# Side-chain swaps in a nanobody against a DUF6950 protein

## The starting design

The target is a DUF6950 domain-containing protein from Gammaproteobacteria, possibly just one domain of it: MKRKNDWPTELANFLLKTRKTPFKWGENDCCLFAANAILAMGGKDVAKDVRGHYTTAIGARRIMKSLGAANVVELLTQRLGEPDGKLMRGAIVAVESDGQQVAGVFYHKPWALTVNDGLQGMPHESVIASWSLS

The starting binder is a 118-residue nanobody: QVKLEESGGGLVQAGGSLRLSCAASGSTSNLEDMGWFRQAPGKEREFVADIDLSDGSTYYADSVKGRFTIYRDNYKNTVYLQMNSLKPEDTAVYYCNATDIEEAERYWGQGTQVTVSS

Predicted structure:
């Protein structure tokens, strides 16, 4: 993936902003968070076709099913390729929490955008797949 | 609150070297990274280098790769920028930066002037 010259700073700025941004399905949600991080680092919008096309959790699940993905790992694999298992700053991650898979980004630790608590740091051991995008 | 104090700037001839220091104090336990930006007169602030405080990995802007080295001490929240083979184009105010995602804060130092004469 092609990144901006200052992508570590841009990713940090994105995380700081997301920490303060309300959760909203179809715009700023757990599914789009990883795609938004990639955009902030200077990549392409890997979620362009679905952004703004749903407004609820049920809508998001229906979109994922229509794309042929049974879970977040499969969806990210379709969009990013095979996971490489490398954890480093800027990697996209799939994390598991309470039996649910959520997309995230690694910056010192895994970060995921949650419905009730916004952007949260996750335990390292919650990572079930990662894409360094290097 | 985190406070960042830079030191080590000054006037140096082209081809020379300087070492900048940035000491972080206050509530530093959750800082994710520390790094350096610079701003020349009439230009936008630009990224120079940073270091991940968890694993020590570093990242450099293309314009300084091979000439500048960022590193930290083992026991202090202090990072250093060793600047070798300095060029007049490196003349700028250099700002230390630190990031705390948990507190949603980015901290900046006051800046230290580096002037490289030909």
């Amino acid at each position: 993936m092609k990144r901006k010259n200052d992508w570590p700073t841009e990713l940090a700025n994105f995380l700081l902003k997301t920490r303060k941004t309300p959760f909203k399905w179809g715009e700023n949600d757990c599914c789009l968070f990883a795609a938004n991080a990639i955009l902030a680092m200077g990549g392409k919008d890997v979620a362009k076709d679905v952004r703004g096309h749903y407004t609820t959790a049920i809508g998001a699940r229906r979109i994922m099913k229509s794309l042929g993905a049974a879970n977040v790992v499969e969806l990210l694999t379709q969009r990013l390729g095979e996971p490489d298992g490398k954890l480093m700053r800027g990697a996209i991650v799939a994390v598991e929490s309470d039996g649910q898979q959520v997309a995230g980004v690694f910056y010192h630790k895994p970060w995921a955008l949650t419905v009730n608590d916004g952007l949260q740091g996750m335990p390292h051991e919650s990572v079930i797949a990662s894409w360094s995008l290097s | 609150q985190v406070k960042l104090e830079e030191s080590g700037g000054g006037l140096v001839q082209a081809g020379g070297s300087l070492r900048l220091s940035c000491a972080a104090s206050g509530s530093t336990s959750n800082l994710e990274d520390m790094g350096w930006f610079r701003q020349a007169p009439g230009k936008e602030r630009e990224f120079v280098a940073d270091i991940d405080l968890s694993d020590g990995s570093t990242y450099y802007a293309d314009s300084v790769k091979g000439r500048f080295t960022i590193y930290r001490d083992n026991y202090k929240n202090t990072v250093y920028l060793q600047m070798n083979s300095l060029k007049p184009e490196d003349t700028a105010v250099y700002y230390c930066n630190a990031t705390d995602i948990e507190e949603a804060e980015r901290y900046w130092g006051q800046g230290t002037q580096v002037t490289v004469s030909s």

Numbering is sequential along each chain, without an antibody scheme. All structures and binding outcomes here are computer predictions, not measurements.

The binder's CDR3 lies along a target helix running from Trp7 to Lys20 and reaches target Lys109 and Trp111. CDR1 and CDR2 meet target loop residues Arg89, Tyr107 and His108, while CDR2 and the framework also cover the target's N-terminal stretch. This design is the first running best.

## Thr99 to Trp, Arg106 to His

Q: How do these CDR3 swaps affect the binder?

A: Predicted affinity falls sharply. Binder Thr99 rested on target Leu16, and binder Arg106 hydrogen-bonded to target Asn13 and the Thr9 backbone. The variant has no reliable pose. Tryptophan may crowd the helix, or histidine may lack the reach.

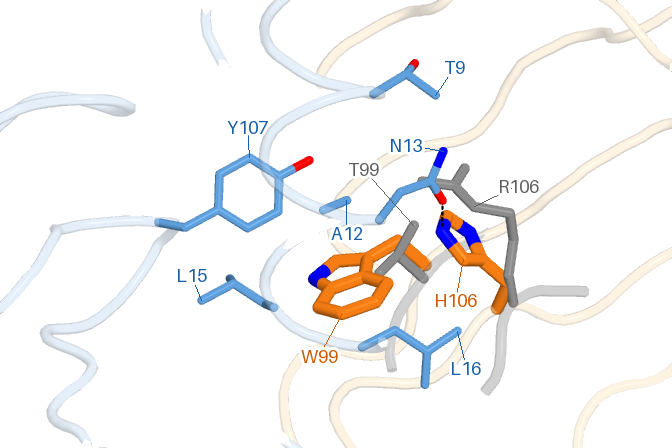
Thr99 to Trp and Arg106 to His near target Thr9, Asn13 and Leu16, with old side chains gray, new ones orange and target residues blue. The close-ups each come from a single predicted structure, whose polar contacts are dashed; some don't hold up in repeat predictions, and the text doesn't count them.

## Asp50 to Trp, Tyr59 to Met, Ile101 to Val

Q: What follows from changing CDR2 and CDR3 together?

A: The result is a large fall in predicted affinity, with no dependable placement. Binder Asp50 formed a salt bridge with target Arg89, which tryptophan cannot make. Binder Tyr59 contacted target Asn5, Trp7 and Pro8, and binder Ile101 packed against target Leu15, Leu16 and Trp111. No single swap can be blamed.

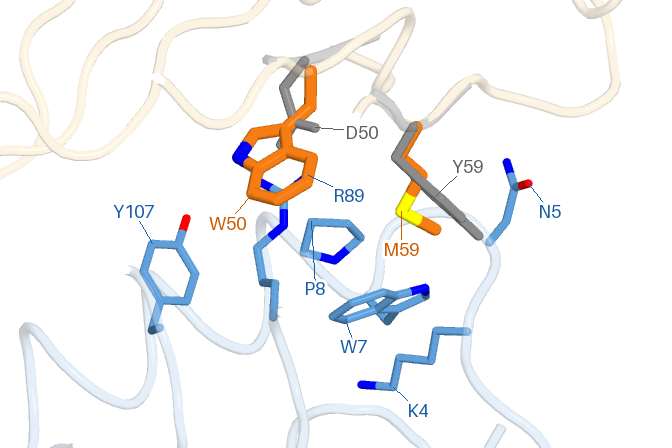
Tyr59 to Met and Asp50 to Trp, laid onto the earlier pose near target Asn5, Trp7 and Arg89.

## Tyr59 to Ile

Q: What does this CDR2 swap do alone?

A: Predicted affinity falls, and the pose becomes uncertain. Binder Tyr59 hydrogen-bonded to target Trp7 and the Asn5 backbone while packing against target Trp7 and Pro8. Isoleucine offers neither a ring nor a hydroxyl, so hydrophobicity alone seems insufficient.

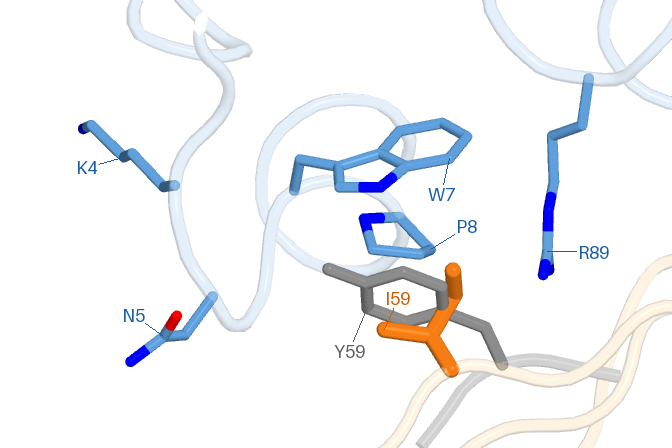
Tyr59 to Ile beside target Asn5, Trp7 and Pro8.

## Glu32 to Asp

Q: How does a shorter acid fare in CDR1?

A: Predicted affinity rises, making this the running best. Both acids pack against target Tyr107 and His108, and binder Asp33 loses its salt bridge to target Arg89. These contacts do not explain the gain.

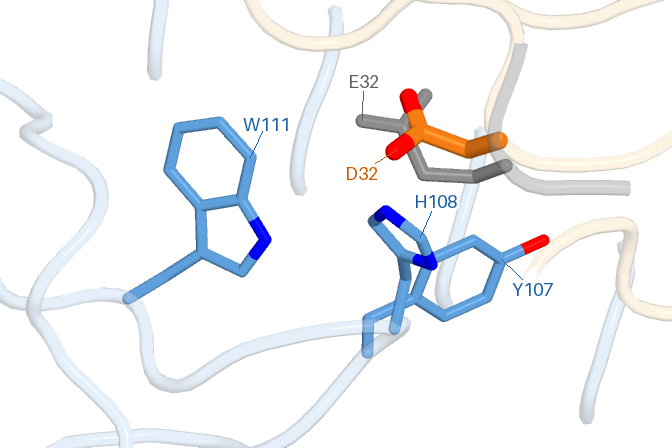
Glu32 to Asp beside target Tyr107 and His108.

## Tyr59 to Asn, Glu102 to Lys, Arg106 to Tyr

Q: What happens with these swaps, including a charge reversal?

A: Predicted affinity falls steeply, leaving no trustworthy pose. Binder Glu102 formed salt bridges with target Arg19 and Lys109, where a lysine would probably be repelled. The variant also gives up binder Tyr59's ring and binder Arg106, which bonded to target Asn13, so the causes are entangled.

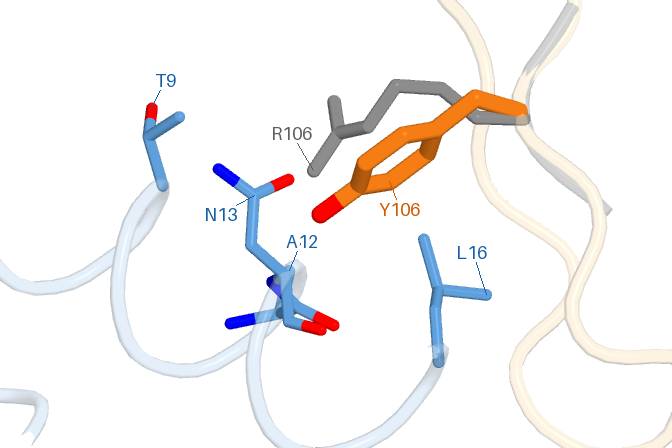
Arg106 to Tyr, laid onto the earlier pose near target Asn13 and Leu16.

## Asp100 to Tyr, Ile101 to Phe

Q: What do adjacent aromatic rings do in CDR3?

A: They bring a large fall in predicted affinity. Binder Asp100 only grazed target Leu16, but binder Ile101 nestled among target Leu15, Leu16, Tyr107 and Trp111. The rings may be too bulky, though no reliable pose is available to show it.

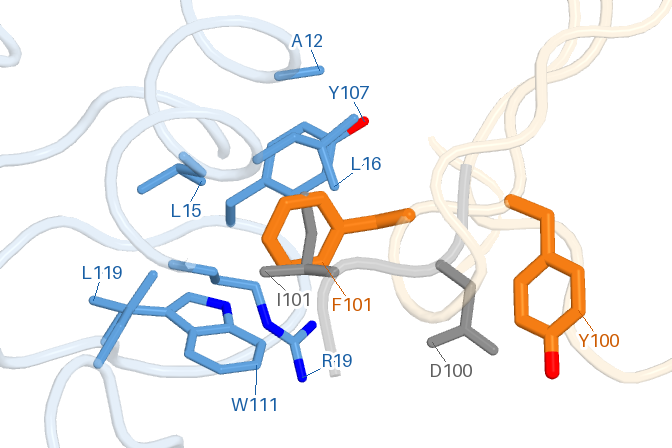
Ile101 to Phe and Asp100 to Tyr near target Leu15, Leu16, Tyr107 and Trp111.

## Asp52 to Phe, Arg106 to Gln

Q: How does the binder respond to these neutral replacements?

A: Predicted affinity falls a long way, and placement is uncertain. Binder Asp52 had marginal contact with target Arg89 and His108, while binder Arg106 bonded to target Asn13 and leaned on target Leu16. Phenylalanine could be too large, or glutamine too short.

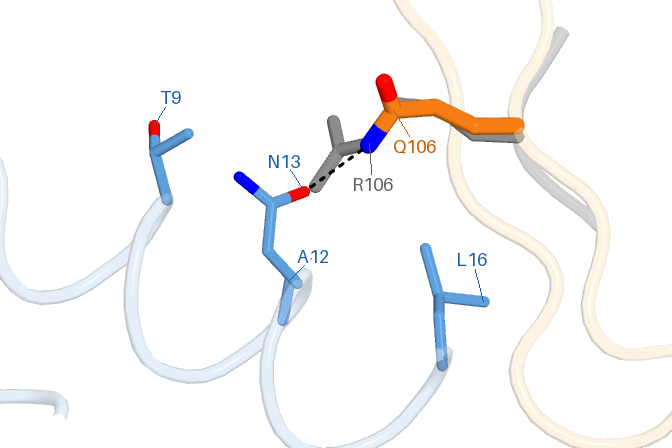
Arg106 to Gln beside target Asn13 and Leu16.

## Thr99 to Val, Ile101 to Val

Q: What comes of two valines in CDR3?

A: Predicted affinity rises, and both join the running best. Binder Val99 keeps threonine's contact with target Leu16 and adds target Ala12. Exchanging a hydroxyl for a methyl plausibly suits this nonpolar surface. Binder Val101 still packs against target Leu15, Tyr107 and Trp111, but loses target Leu16 and its backbone bond to target Arg19. Neither swap is tested alone.

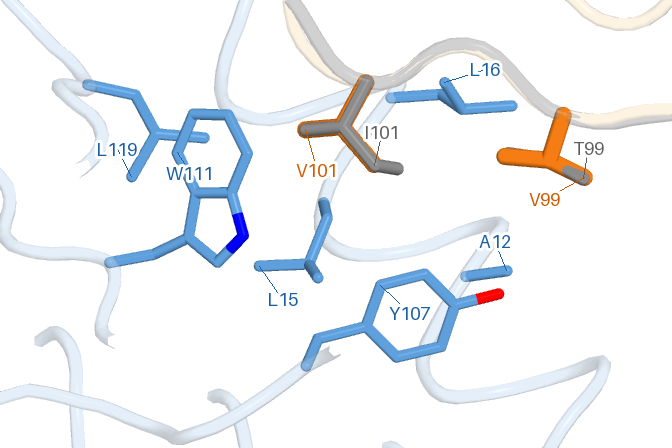
Ile101 to Val and Thr99 to Val near target Ala12, Leu15, Leu16 and Trp111.

## Ser57 to Glu

Q: What is the effect of another acid in CDR2?

A: Predicted affinity holds about level, so the running best stays. Like serine, binder Glu57 only brushes target Arg89. Binder Asp33 regains its salt bridge to that arginine, with no evident net benefit.

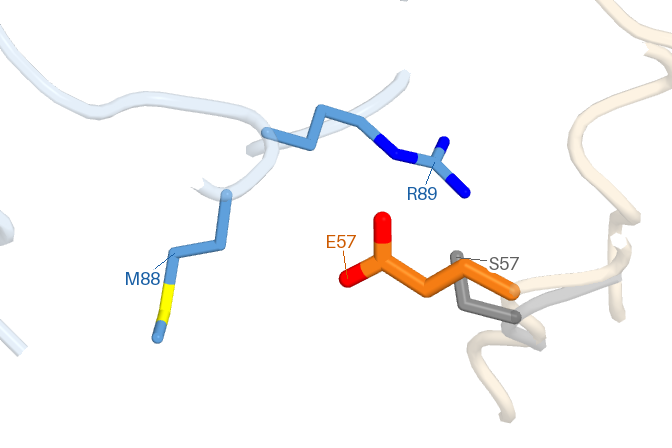
Ser57 to Glu near target Met88 and Arg89.

## Tyr59 to Glu, Arg106 to Ser

Q: How do these polar replacements fare?

A: There is a steep fall in predicted affinity, and no reliable pose. Glutamate probably cannot mimic binder Tyr59's packing against target Asn5, Trp7 and Pro8. Serine may also be too short to inherit binder Arg106's bond to target Asn13.

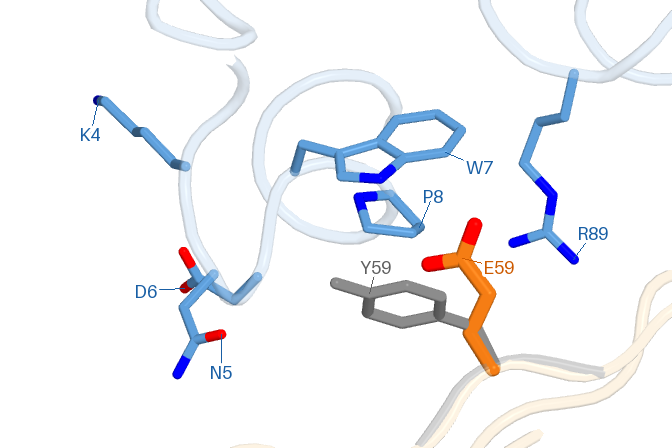
Tyr59 to Glu, laid onto the earlier pose near target Asn5, Trp7 and Pro8.

## Asp32 to Glu, Val99 to Ser, Asp100 to Ile

Q: What results from restoring Glu32 alongside these CDR3 swaps?

A: Predicted affinity falls heavily, without a dependable pose. Binder Asp32 packed against target Tyr107 and His108, with a backbone bond to the latter, and glutamate has already fared worse there. Serine may cover target Ala12 and Leu16 less well than binder Val99 did. Binder Asp100 hardly met the target, leaving isoleucine's role unclear.

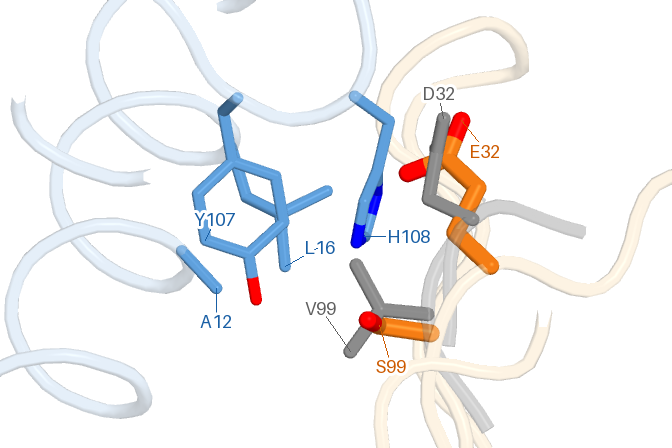
Asp32 to Glu and Val99 to Ser near target Ala12, Leu16, Tyr107 and His108.

## Asp32 to Gly, Asp52 to Ile, Arg106 to Lys

Q: What does a swap in each CDR do?

A: Predicted affinity rises, and all three are carried forward. Binder Gly32 gives up most of its contact with target Tyr107 and His108. Binder Ile52 trades aspartate's hydrogen bond to target His108 for packing against target Arg89, Tyr107 and His108, whose broad side chains may welcome a nonpolar neighbour. Binder Lys106 keeps the bond to target Asn13 and also rests on target Leu16. Elsewhere, binder Val101 recovers its backbone bond to target Arg19. The credit cannot be divided.

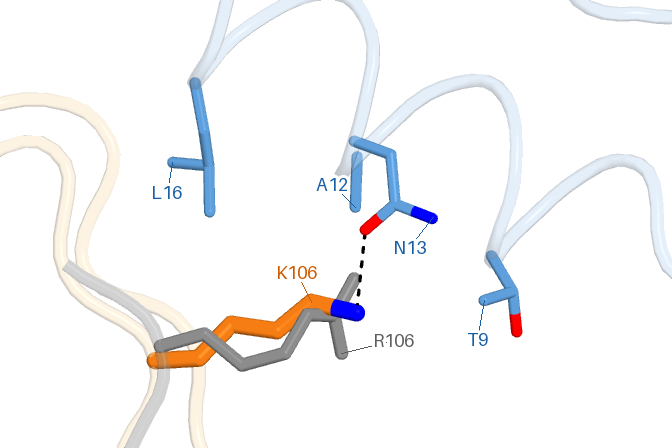
Arg106 to Lys beside target Asn13 and Leu16.

## Gly32 to Asp, Asp33 to Asn

Q: What happens when CDR1's negative charge moves one position?

A: Predicted affinity falls. Binder Asp32 gains a hydrogen bond and packing with target His108, while binder Asn33 keeps the bond to target Tyr107 but stops packing against it. Binder Glu102 loses its salt bridge to target Lys109, and binder Val99 loses target Ala12. These distant losses may outweigh the local gain.

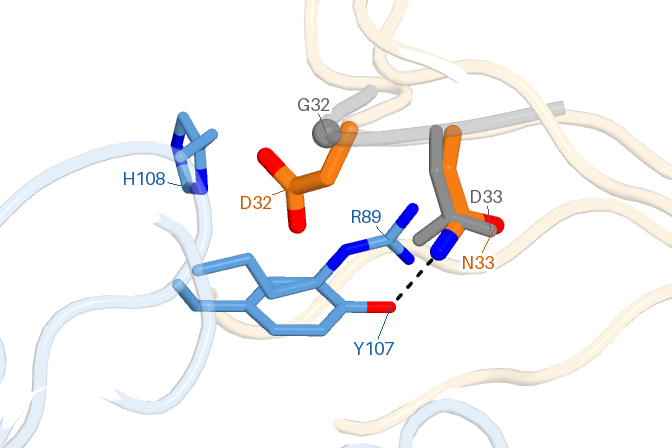
Asp33 to Asn and Gly32 to Asp near target Arg89, Tyr107 and His108.

## Gly32 to Asp, Ser54 to Gly

Q: How does Asp32 fare with a glycine in CDR2?

A: The fall in predicted affinity is large. Both binder positions only skimmed target His108 before. Now binder Asp32 packs against target Tyr107, and binder Gly54 has no lasting contact. Binder Glu102 again loses its bridge to target Lys109, though that alone hardly explains the size of the fall.

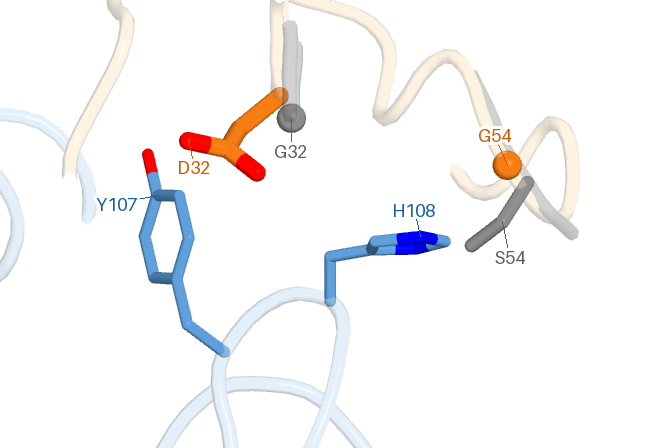
Gly32 to Asp and Ser54 to Gly near target Tyr107 and His108.

## Gly32 to Asp, Asp33 to Asn, Ile52 to Asp

Q: What if the earlier CDR1 pair is combined with Asp52?

A: Predicted affinity falls sharply, further than with the pair alone. Binder Asp32 engages target Tyr107 and His108, but binder Asn33 lacks the hydrogen bond to target Tyr107. Binder Asp52 scarcely reaches target Arg89 and His108, and binder Glu102 loses its hold on target Lys109 and Trp111. Since position 52 is the only added change, isoleucine's packing appears valuable.

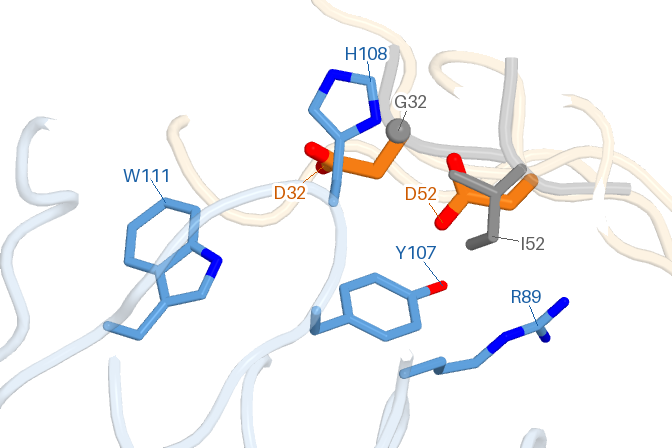
Ile52 to Asp and Gly32 to Asp near target Arg89, Tyr107 and His108.

## Ile52 to Thr, Tyr59 to Leu

Q: What do these CDR2 swaps yield?

A: Predicted affinity falls steeply, with no credible pose. Threonine offers less nonpolar surface than binder Ile52 presented to target Arg89, Tyr107 and His108. Leucine lacks the ring and hydroxyl that binder Tyr59 brought to target Asn5, Trp7 and Pro8. Either loss could contribute.

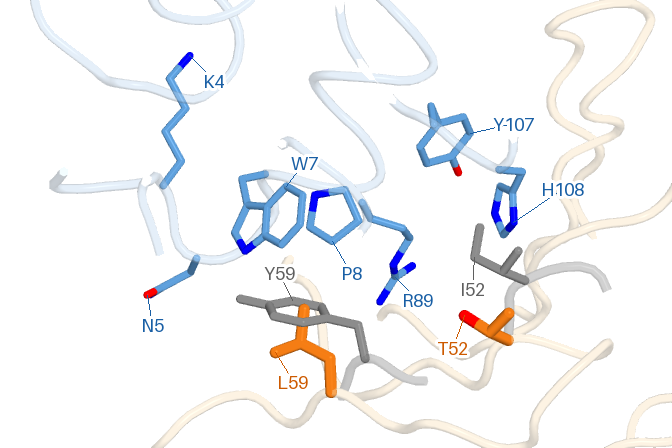
Tyr59 to Leu and Ile52 to Thr near target Trp7, Pro8, Arg89 and Tyr107.

## What this target wants

The best design overall carries Glu32 to Gly, Asp52 to Ile, Thr99 to Val, Ile101 to Val and Arg106 to Lys: QVKLEESGGGLVQAGGSLRLSCAASGSTSNLGDMGWFRQAPGKEREFVADIILSDGSTYYADSVKGRFTIYRDNYKNTVYLQMNSLKPEDTAVYYCNAVDVEEAEKYWGQGTQVTVSS

Its predicted affinity is far above the start's, and its interface is modelled with confidence.

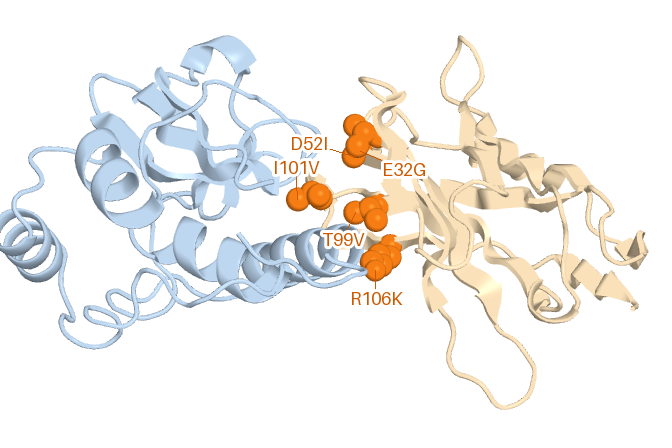
The final complex, with the target pale blue, the binder pale orange and side chains that differ from the start as orange spheres.

The predictions favor compact nonpolar side chains at binder positions 99 and 101, against target Ala12, Leu15, Leu16 and Trp111, and isoleucine at 52, against target Arg89, Tyr107 and His108. They favor keeping binder Tyr59 beside target Asn5, Trp7 and Pro8, and a long, basic side chain at binder position 106, reaching target Asn13.

The best design also retains binder Asp50 paired with target Arg89, binder Glu102 with target Arg19 and Lys109, and binder Asp33 bonded to target Tyr107. Position 32 seems best kept small.

The predictions discourage replacing Tyr59, reversing Glu102's charge and putting bulky rings at binder positions 99 to 101. Of these warnings, only the first rests on an isolated swap.